User: How can a binder cover the exposed nonpolar side chains of this site while satisfying the arginines and polar groups around them? The target is the glutamine amidotransferase domain of GMP synthase from Neisseria meningitidis.

Target sequence: KILILDFGSQVTQLIARRVREAHVYCELHSFDMPLDEIKAFNPKGIILSGGPNSVYESDYQADTGIFDLGIPILGICYGMQFMAHHLGGEVQPGNQREFGYAQVKTIDSELTRGIQDDTPNTLDVWMSHGDKVSKLPTGFTVIGDTPSCPIAMMENAEKQFYGIQFHPEVTHTKQGRALLNRFVLDICGAQPS

Starting 63-residue minibinder: PRPATPDELAEALDKLLESITDDEDPAVVMEYFERVPMSEITIDEDGDFSDETLQAIEDMRNQ

Folding the sequences together gives this model.
């Protein structure tokens, strides 16, 4: 089973829909779910959703103990930024949001292996960000970049932490389902039901 | 119209985004659903977003 932590975007409902399309049980819980309740849920993996807030605002913070549970975590947009911020990276604040189609150049990793669009090592994605990760946390490497977003995808392969700065849940990210399925089924090992 | 449940919202949103053609950008739809609380989002009797919700999305485009 998969836990999805909701940081306030209704687009999170599409993330849950995509996980359920893979026949995997998941639950959406508010970002402030207590760590004891997270442990009791006993997830095979955690997805940190996107949201409209800055990591520098005090109100939208998940319990950072999730990074010590020894389970894979995927951070999407705000969730990626939250992960980077709390693990020792840096998030560059923006003064306006950027939206658009982008082409991410990927590096082979457990998350990206065999997943590409028409051009090798390339993903056609839909990006949305004002802020962006500007410095990797310790133990992370870049696994996807664009000219405007040099850290568009990041990973800590040892801990199985992944971050992406695009929306895998929307059809405009062509390989979104493949990426989510890779995380949920292969990396987390969640069983279809 | 009535307030959407999470499942109704997800289905209607998926359908709405799929209806956007290659010539259009989903940015307004994504921005609306990223910022607006579920309590403001309504569904008609057929399970589609209400006229009120669709108008609110369109109003955001014109700002």
């Amino acid at each position: 089973k998969i836990l999805i932590l909701d940081f306030g975007s209704q687009v999170t409902q599409l993330i849950a829909r995509r996980v359920r399309e893979a026949h995997v049980y998941c639950e959406l819980h508010s970002f402030d779910m207590p760590l004891d309740e997270i442990k009791a849920f006993n997830p095979k993996g955690i997805i940190l959703s996107g949201g409209p807030n800055s990591v520098y605002e005090s109100d939208y913070q998940a319990d950072t103990g999730i990074f010590d549970l020894g389970i894979p975590i995927l951070g999407i947009c705000y969730g990626m930024q939250f992960m980077a911020h709390h693990l020792g990276g840096e998030v560059q604040p923006g003064n306006q949001r950027e939206f658009g189609y982008a082409q991410v150049k990927t590096i082979d990793s457990e998350l990206t292996r065999g997943i590409q669009d028409d051009t090798p090592n390339t993903l056609d994605v839909w990006m949305s960000h004002g802020d962006k990760v500007s410095k990797l946390p310790t133990g992370f490497t870049v696994i996807g970049d664009t000219p405007s977003c040099p850290i568009a995808m990041m990973e800590n392969a040892e801990k199985q932490f992944y971050g992406i700065q695009f929306h895998p849940e929307v059809t405009h990210t062509k390989q979104g389902r493949a990426l989510l399925n890779r995380f949920v089924l292969d990396i987390c090992g969640a069983q279809p039901s | 119209p009535r307030p959407a449940t999470p499942d109704e919202l997800a289905e209607a949103l998926d359908k709405l985004l799929e209806s956007i053609t290659d010539d259009e950008d989903p940015a307004v739809v994504m921005e609306y659903f990223e910022r607006v609380p579920m309590s403001e989002i309504t569904i008609d009797e057929d399970g589609d977003f209400s006229d009120e919700t669709l108008q609110a999305i369109e109003d955001m485009r014109n700002q």

Reply: The starting design uses two helices. The first lays Leu13 against target Val11 and Leu14 and pairs Asp14 with target arginines. The second sets Met30 among target Val11, Trp126, His167 and Val170. All structures and binding outcomes here are computed predictions, not measurements.

User: What happens if binder aspartate 14 goes to methionine, alanine 27 to valine and glutamate 34 to histidine?

Reply: Asp14 forms salt bridges with target Arg17 and Arg18, Ala27 touches target Phe99 and Trp126, and Glu34 pairs with target Arg97. The result is a slight predicted loss. Val27 keeps the same partners, and His34 hydrogen-bonds to target Ser9 and His167, perhaps partly offsetting the missing bridges. The start remains the running best.

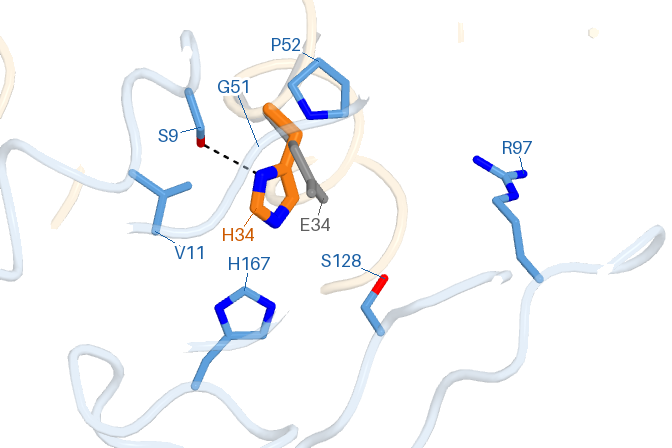
Glutamate 34 to histidine, with the old side chain gray, the new one orange, and target residues including Ser9, Arg97 and His167 blue. Dashes in these pictures mark polar contacts in a single prediction; only those that persist from model to model count as bonds in the text.

User: What about isoleucine 20 to serine?

Reply: This loop residue only grazes target His172. Predicted binding is essentially unchanged. Serine grazes it too, suggesting that the side chain contributes little. Neither ties nor losses are carried forward.

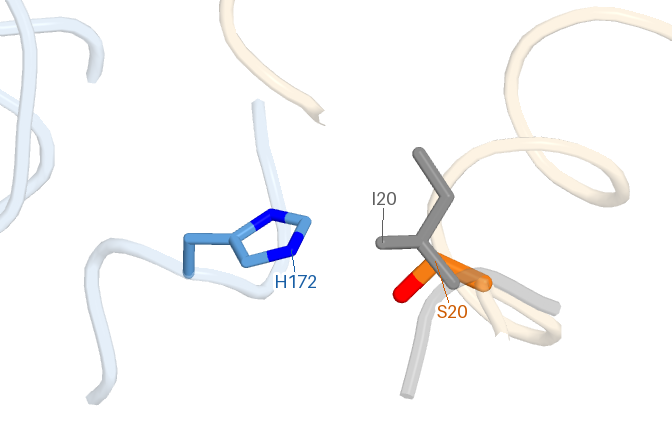
Isoleucine 20 to serine, beside target His172.

User: And glutamate 31 to valine?

Reply: Glu31, on the second helix, rests against target Phe99. The prediction holds level. Valine leaves that ring and merely brushes target Arg97, so the original contact seems dispensable.

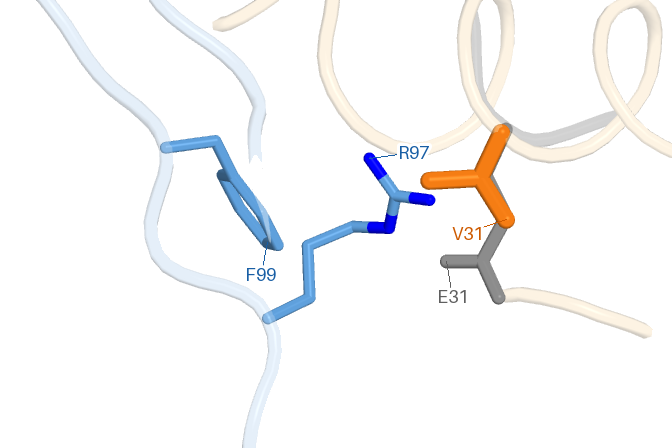
Glutamate 31 to valine, with target Arg97 and Phe99.

User: How about alanine 10 to tyrosine with aspartate 25 to isoleucine?

Reply: Ala10, on the first helix, meets target Gln13 and Arg17, while Asp25, on the second, hydrogen-bonds to target Trp126. A large predicted loss follows, and the binder cannot be placed reliably. Crowding by tyrosine or removal of the hydrogen bond could be responsible.

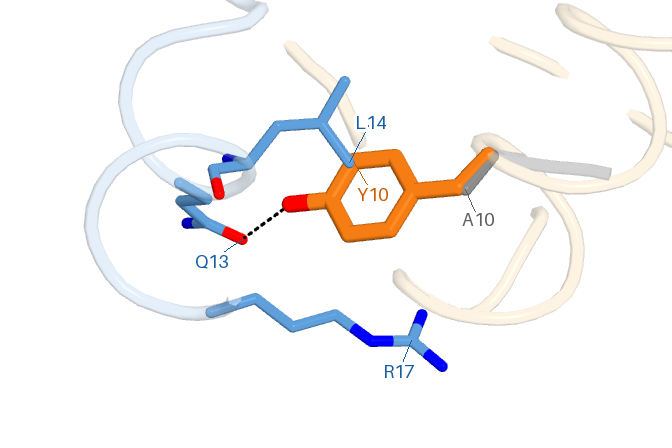
Alanine 10 to tyrosine near target Gln13, Leu14 and Arg17, with the old binder overlaid on the new pose.

User: What of proline 26 to methionine with glutamate 34 to serine?

Reply: Both are on the second helix, Pro26 against target Trp126 and His172, and Glu34 paired with target Arg97. This design makes a large predicted gain and becomes the running best. Met26 keeps proline's partners and also reaches target Val170, while Ser34 gives up the salt bridge. Flexible methionine may fill this nonpolar patch better, though this design cannot separate the mutations.

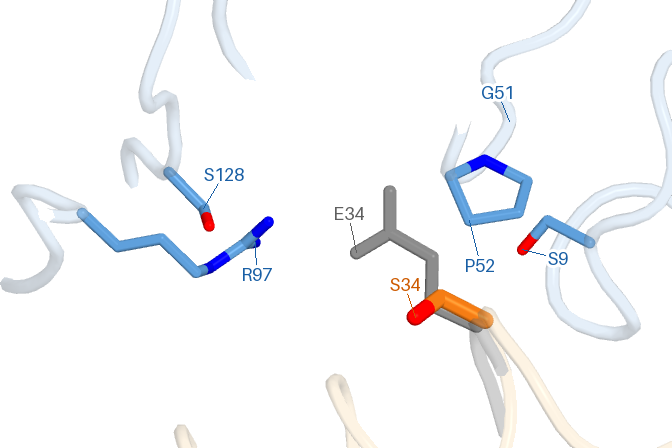
Glutamate 34 to serine, near target Ser9, Pro52 and Arg97.

User: From there, what does methionine 38 to histidine do?

Reply: Met38 sits in a loop against target Gln10 and Gln13. The mutation brings a predicted loss. Histidine hydrogen-bonds to Gln10, which apparently does not repay the lost packing.

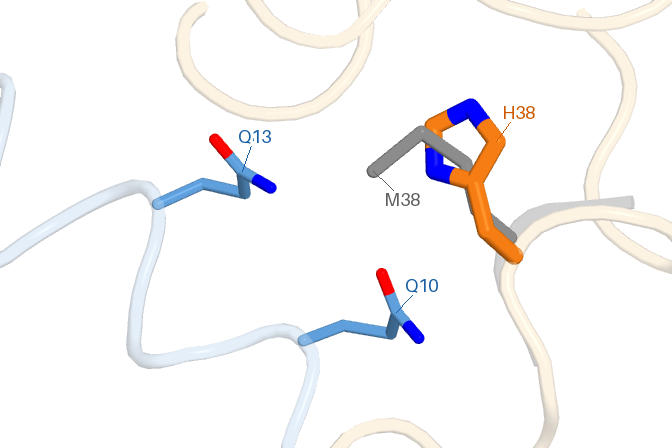
Methionine 38 to histidine, with target Gln10 and Gln13.

User: Suppose serine 34 goes back to glutamate, and aspartate 48 to asparagine?

Reply: Ser34 skims target Gly8, Ser9 and Pro52, and Asp48 has no stable target contact. Neither gain nor loss is predicted. Glu34 recovers its bridge to target Arg97 without evident benefit, which points to Met26 as the likelier source of the earlier gain.

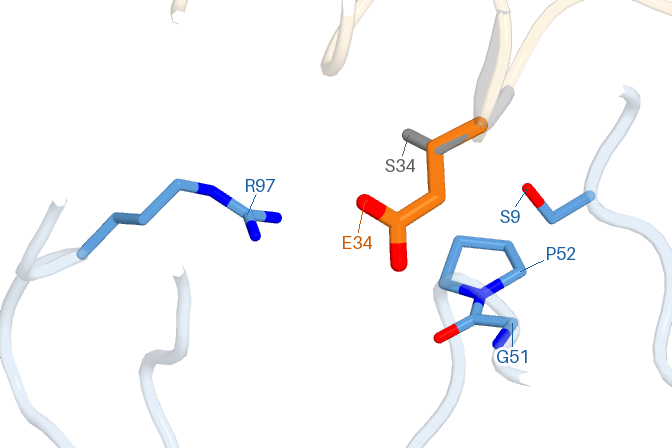
Serine 34 to glutamate, near target Gly51, Pro52 and Arg97.

User: And proline 6 to leucine with leucine 13 to isoleucine?

Reply: On the first helix, Pro6 brushes target Gln13, and Leu13 nestles against target Val11 and Leu14. The predicted loss is large. Ile13 trades Val11 for target Gln10, and binder Met38 loses its packing. Isoleucine branches closer to the backbone and may fit poorly, but Leu6 could share the blame.

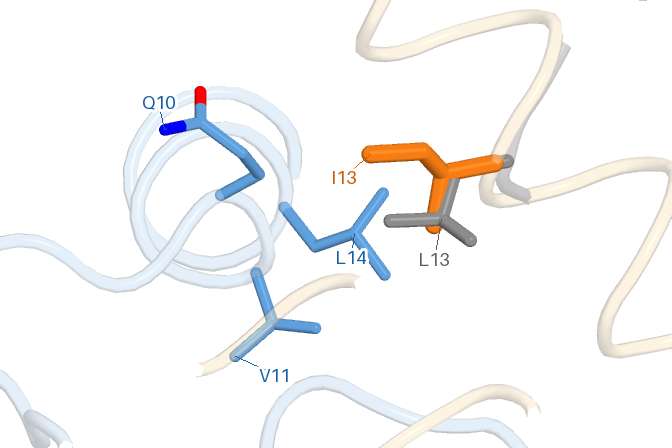
Leucine 13 to isoleucine, with target Gln10, Val11 and Leu14.

User: What about alanine 10 to glutamine, methionine 26 to tryptophan and methionine 38 to asparagine?

Reply: Ala10 touches target Gln13 and Arg17; Met26, target Trp126, Val170 and His172; and Met38, target Gln10 and Gln13. Together the mutations give a large predicted loss, with no trustworthy binding arrangement. Tryptophan may be too bulky, although any of the three could contribute.

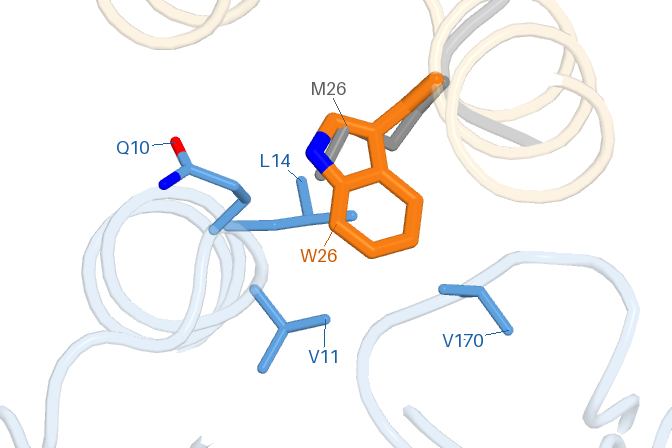
Methionine 26 to tryptophan near target Gln10, Val11, Leu14 and Val170, with the old binder overlaid on the new pose.

User: How does proline 3 to tyrosine fare?

Reply: Pro3, in the opening loop, makes no lasting contact with the target. Predicted binding stays about the same. Tyrosine finds no partner either, probably being too far away.

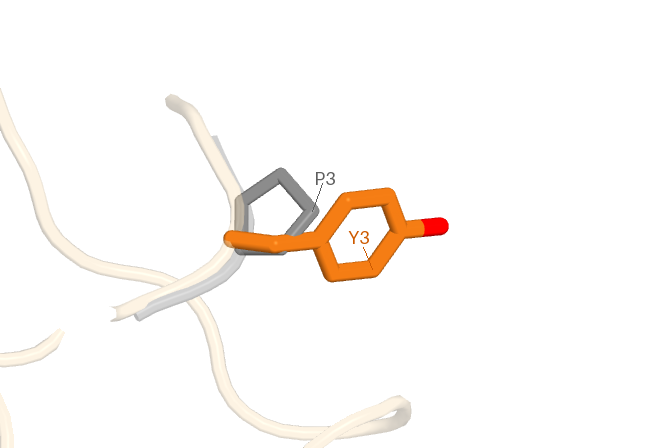
Proline 3 to tyrosine, with no target residue close enough to draw.

User: And aspartate 14 to methionine alone?

Reply: Asp14 touches target Leu14 and bridges target Arg17 and Arg18, despite the nearby negative charge of target Glu21. A loss is predicted. Methionine only leans on Arg18, suggesting that nonpolar bulk cannot replace the charge pairing.

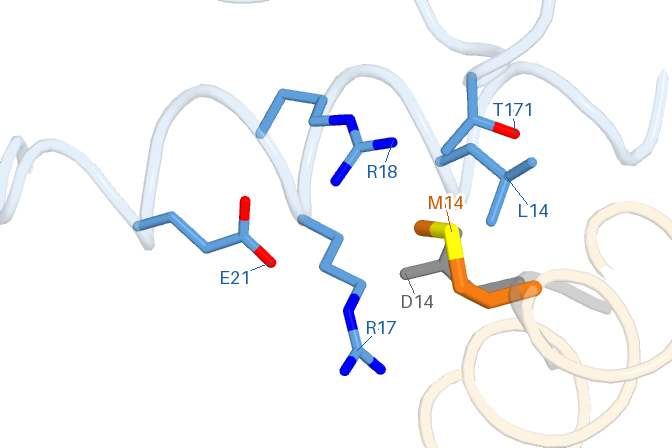
Aspartate 14 to methionine, among target Leu14, Arg17, Arg18 and Glu21.

User: What of glutamate 24 to isoleucine with phenylalanine 33 to tyrosine?

Reply: On the second helix, Glu24 touches target Phe99, and Phe33 lies against target Gln10, their backbones hydrogen-bonded. The prediction is a tie. Ile24 hardly reaches Phe99, while Tyr33 preserves the packing and the backbone bond, so its hydroxyl appears tolerated.

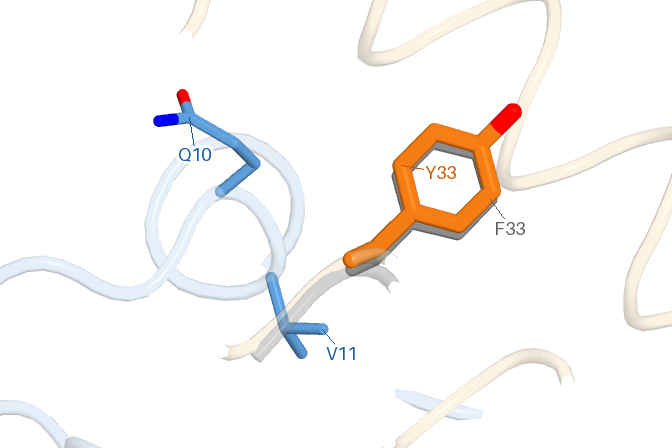
Phenylalanine 33 to tyrosine, beside target Gln10 and Val11.

User: How about proline 6 to histidine with arginine 35 to glutamate?

Reply: Pro6 grazes target Gln13. Arg35, ending the second helix, rests on target Pro52 near the like-charged target Arg97. The pair yields a predicted loss, even though His6 hydrogen-bonds to Gln13 and Glu35 bridges to Arg97. Binder Glu31 loses its own bridge to that arginine, and binder Glu24 and Ala27 leave target Phe99, which may outweigh the additions.

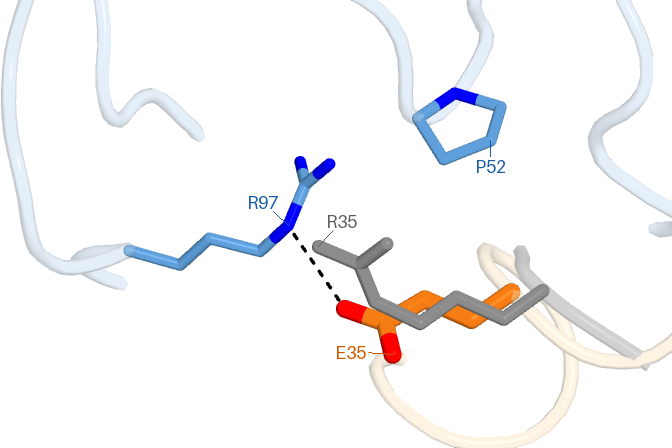
Arginine 35 to glutamate, with target Pro52 and Arg97.

User: What does methionine 26 to phenylalanine do?

Reply: Met26 lies among target Trp126, Val170 and His172. There is a slight predicted loss. Phenylalanine keeps those partners, but binder Leu17 comes off Val170 and binder Glu24 off target Phe99, so the rigid ring may disturb neighboring packing.

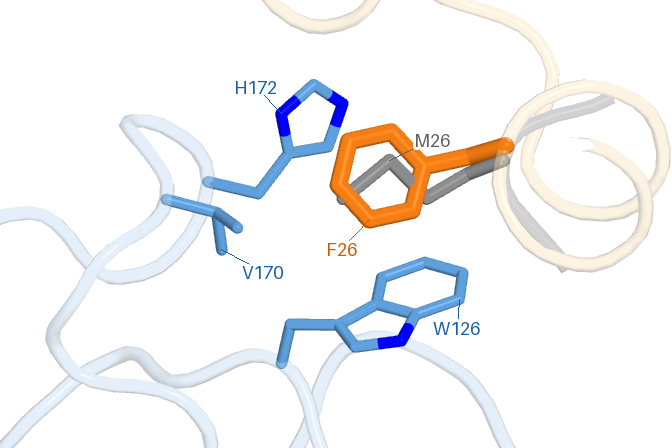
Methionine 26 to phenylalanine, with target Trp126, Val170 and His172.

User: And that mutation alongside glutamate 11 to aspartate and aspartate 23 to proline?

Reply: Met26 occupies that same patch, Glu11 brushes target Arg17, and Asp23 skims target Phe99, Gly100, Tyr101 and Trp126. Predicted binding roughly matches the running best. Asp11 takes over the Arg17 bridge from binder Asp14, Pro23 settles against Phe99, Gly100 and Trp126, and Phe26 adds target Ser128. These contacts may offset the ring's small cost.

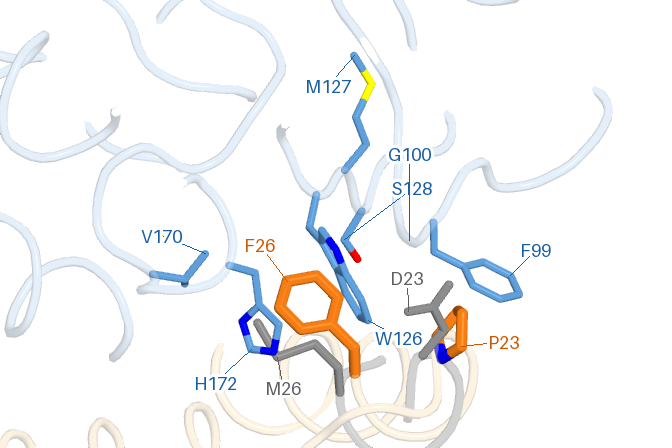
Methionine 26 to phenylalanine and aspartate 23 to proline, near target Phe99, Gly100, Trp126 and Val170.

User: What about methionine 26 to phenylalanine with methionine 38 to leucine?

Reply: Met26 meets target Trp126, Val170 and His172, and Met38 meets target Gln10 and Gln13. This comes out as a predicted loss. Phe26 retains its partners, while Leu38 scarcely reaches Gln10, possibly adding to the cost of phenylalanine.

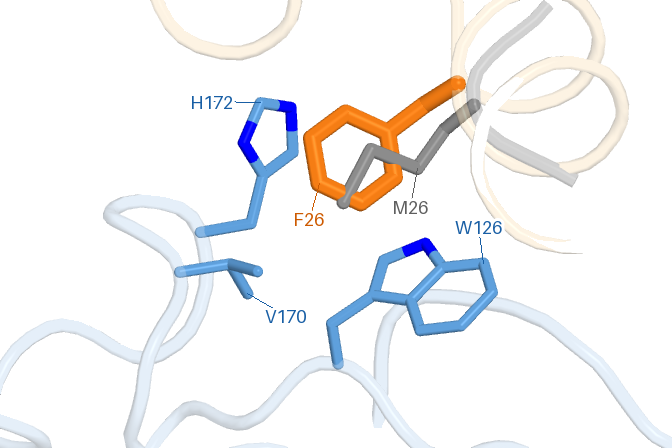
Methionine 26 to phenylalanine, beside target Trp126, Val170 and His172.

User: And arginine 2 to histidine, isoleucine 20 to leucine and methionine 38 to leucine?

Reply: All lie in loops. Arg2 has no regular target partner, the Ile20 backbone hydrogen-bonds to target His172, and Met38 touches target Gln10 and Gln13. A predicted gain makes this the running best. Leu20 keeps the bond, His2 stays clear, and Leu38 again makes little contact. Binder Asp23 now presses against target Phe99 and Gly100, suggesting a subtle repositioning that no single mutation can be credited with.

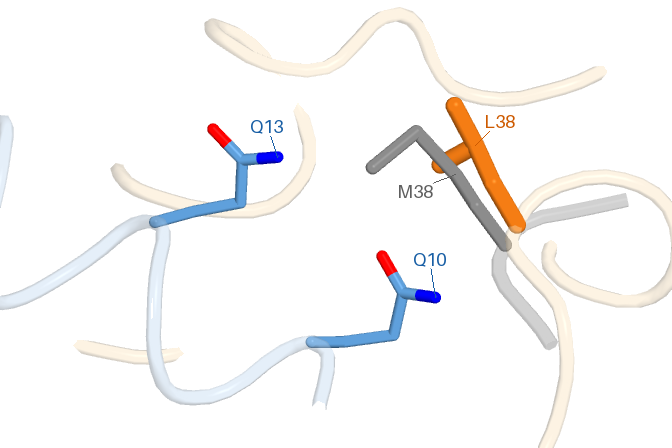
Methionine 38 to leucine, near target Gln10 and Gln13.

User: What of aspartate 23 to proline, methionine 26 to tyrosine and glutamate 31 to aspartate?

Reply: Besides that packing, Asp23 hydrogen-bonds to target Trp126 and the backbone of target Tyr101. Met26 touches target Trp126 and His172, and Glu31 bridges to target Arg97. The design shows a predicted loss. Asp31 keeps the bridge, but Pro23 loses the hydrogen bonds and Tyr26 exchanges His172 for target Val170. Either change could matter.

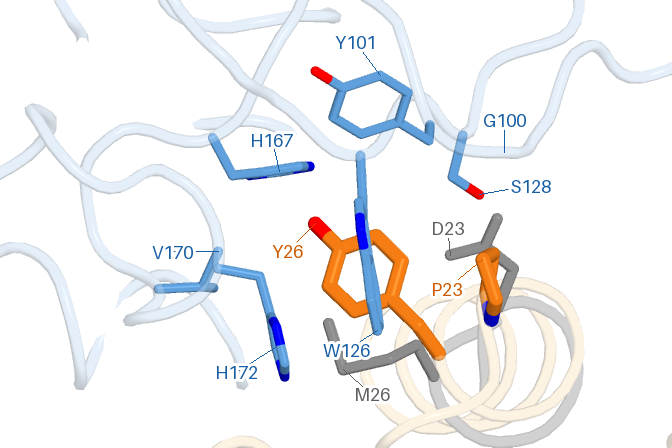
Aspartate 23 to proline and methionine 26 to tyrosine, near target Tyr101, Trp126, Val170 and His172.

User: How does methionine 60 to phenylalanine fare?

Reply: Met60, on the third helix, has no persistent target contact. The outcome is a predicted gain, and the mutation is kept. Phe60 also stays off the target, and although binder Met26 regains target Val170, the contacts do not clearly explain the result.

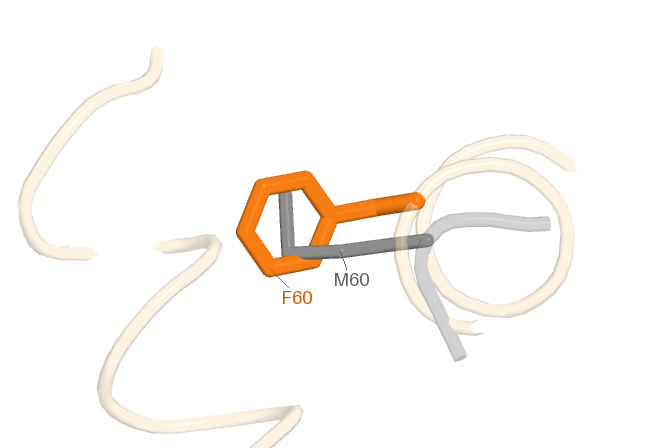
Methionine 60 to phenylalanine, with no target residue close enough to draw.

User: Which design is best overall?

Reply: That last one, with a large predicted gain over the start and a confidently modeled interface. It carries arginine 2 to histidine, isoleucine 20 to leucine, proline 26 to methionine, glutamate 34 to serine, methionine 38 to leucine and methionine 60 to phenylalanine.

Final sequence: PHPATPDELAEALDKLLESLTDDEDMAVVMEYFSRVPLSEITIDEDGDFSDETLQAIEDFRNQ

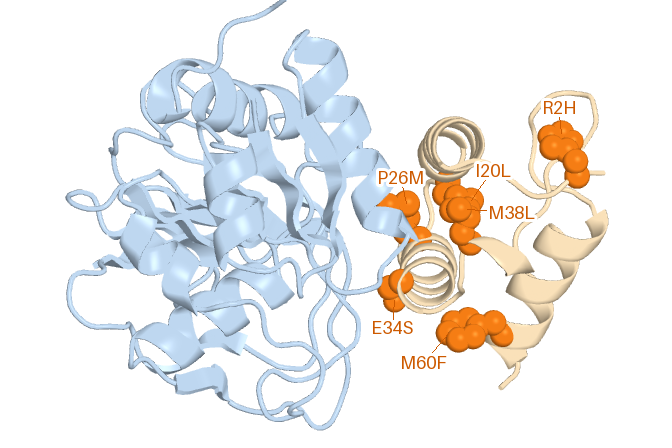
The final complex, with the target pale blue, the binder pale orange, and side chains that differ from the start as orange spheres.

User: So what does this target want from a binder?

Reply: The predictions favor a nonpolar center with polar anchors around it. At binder position 26, flexible methionine appears to suit target Trp126, Val170 and His172 better than an aromatic ring. Binder Leu13 and Met30 extend that center over target Val11, though Met30 is never varied.

At the edges, they favor aspartate at binder position 14, facing target Arg17 and Arg18. The best design also hydrogen-bonds through Asp23 to target Tyr101 and Trp126, and through its backbone to target Gln10 and His172. Salt bridges to target Arg97 seem optional.

The predictions argue against methionine at binder position 14 and histidine at 38. Bulk at 10, isoleucine at 13 and glutamate at 35 also look risky, though each appears only alongside other mutations.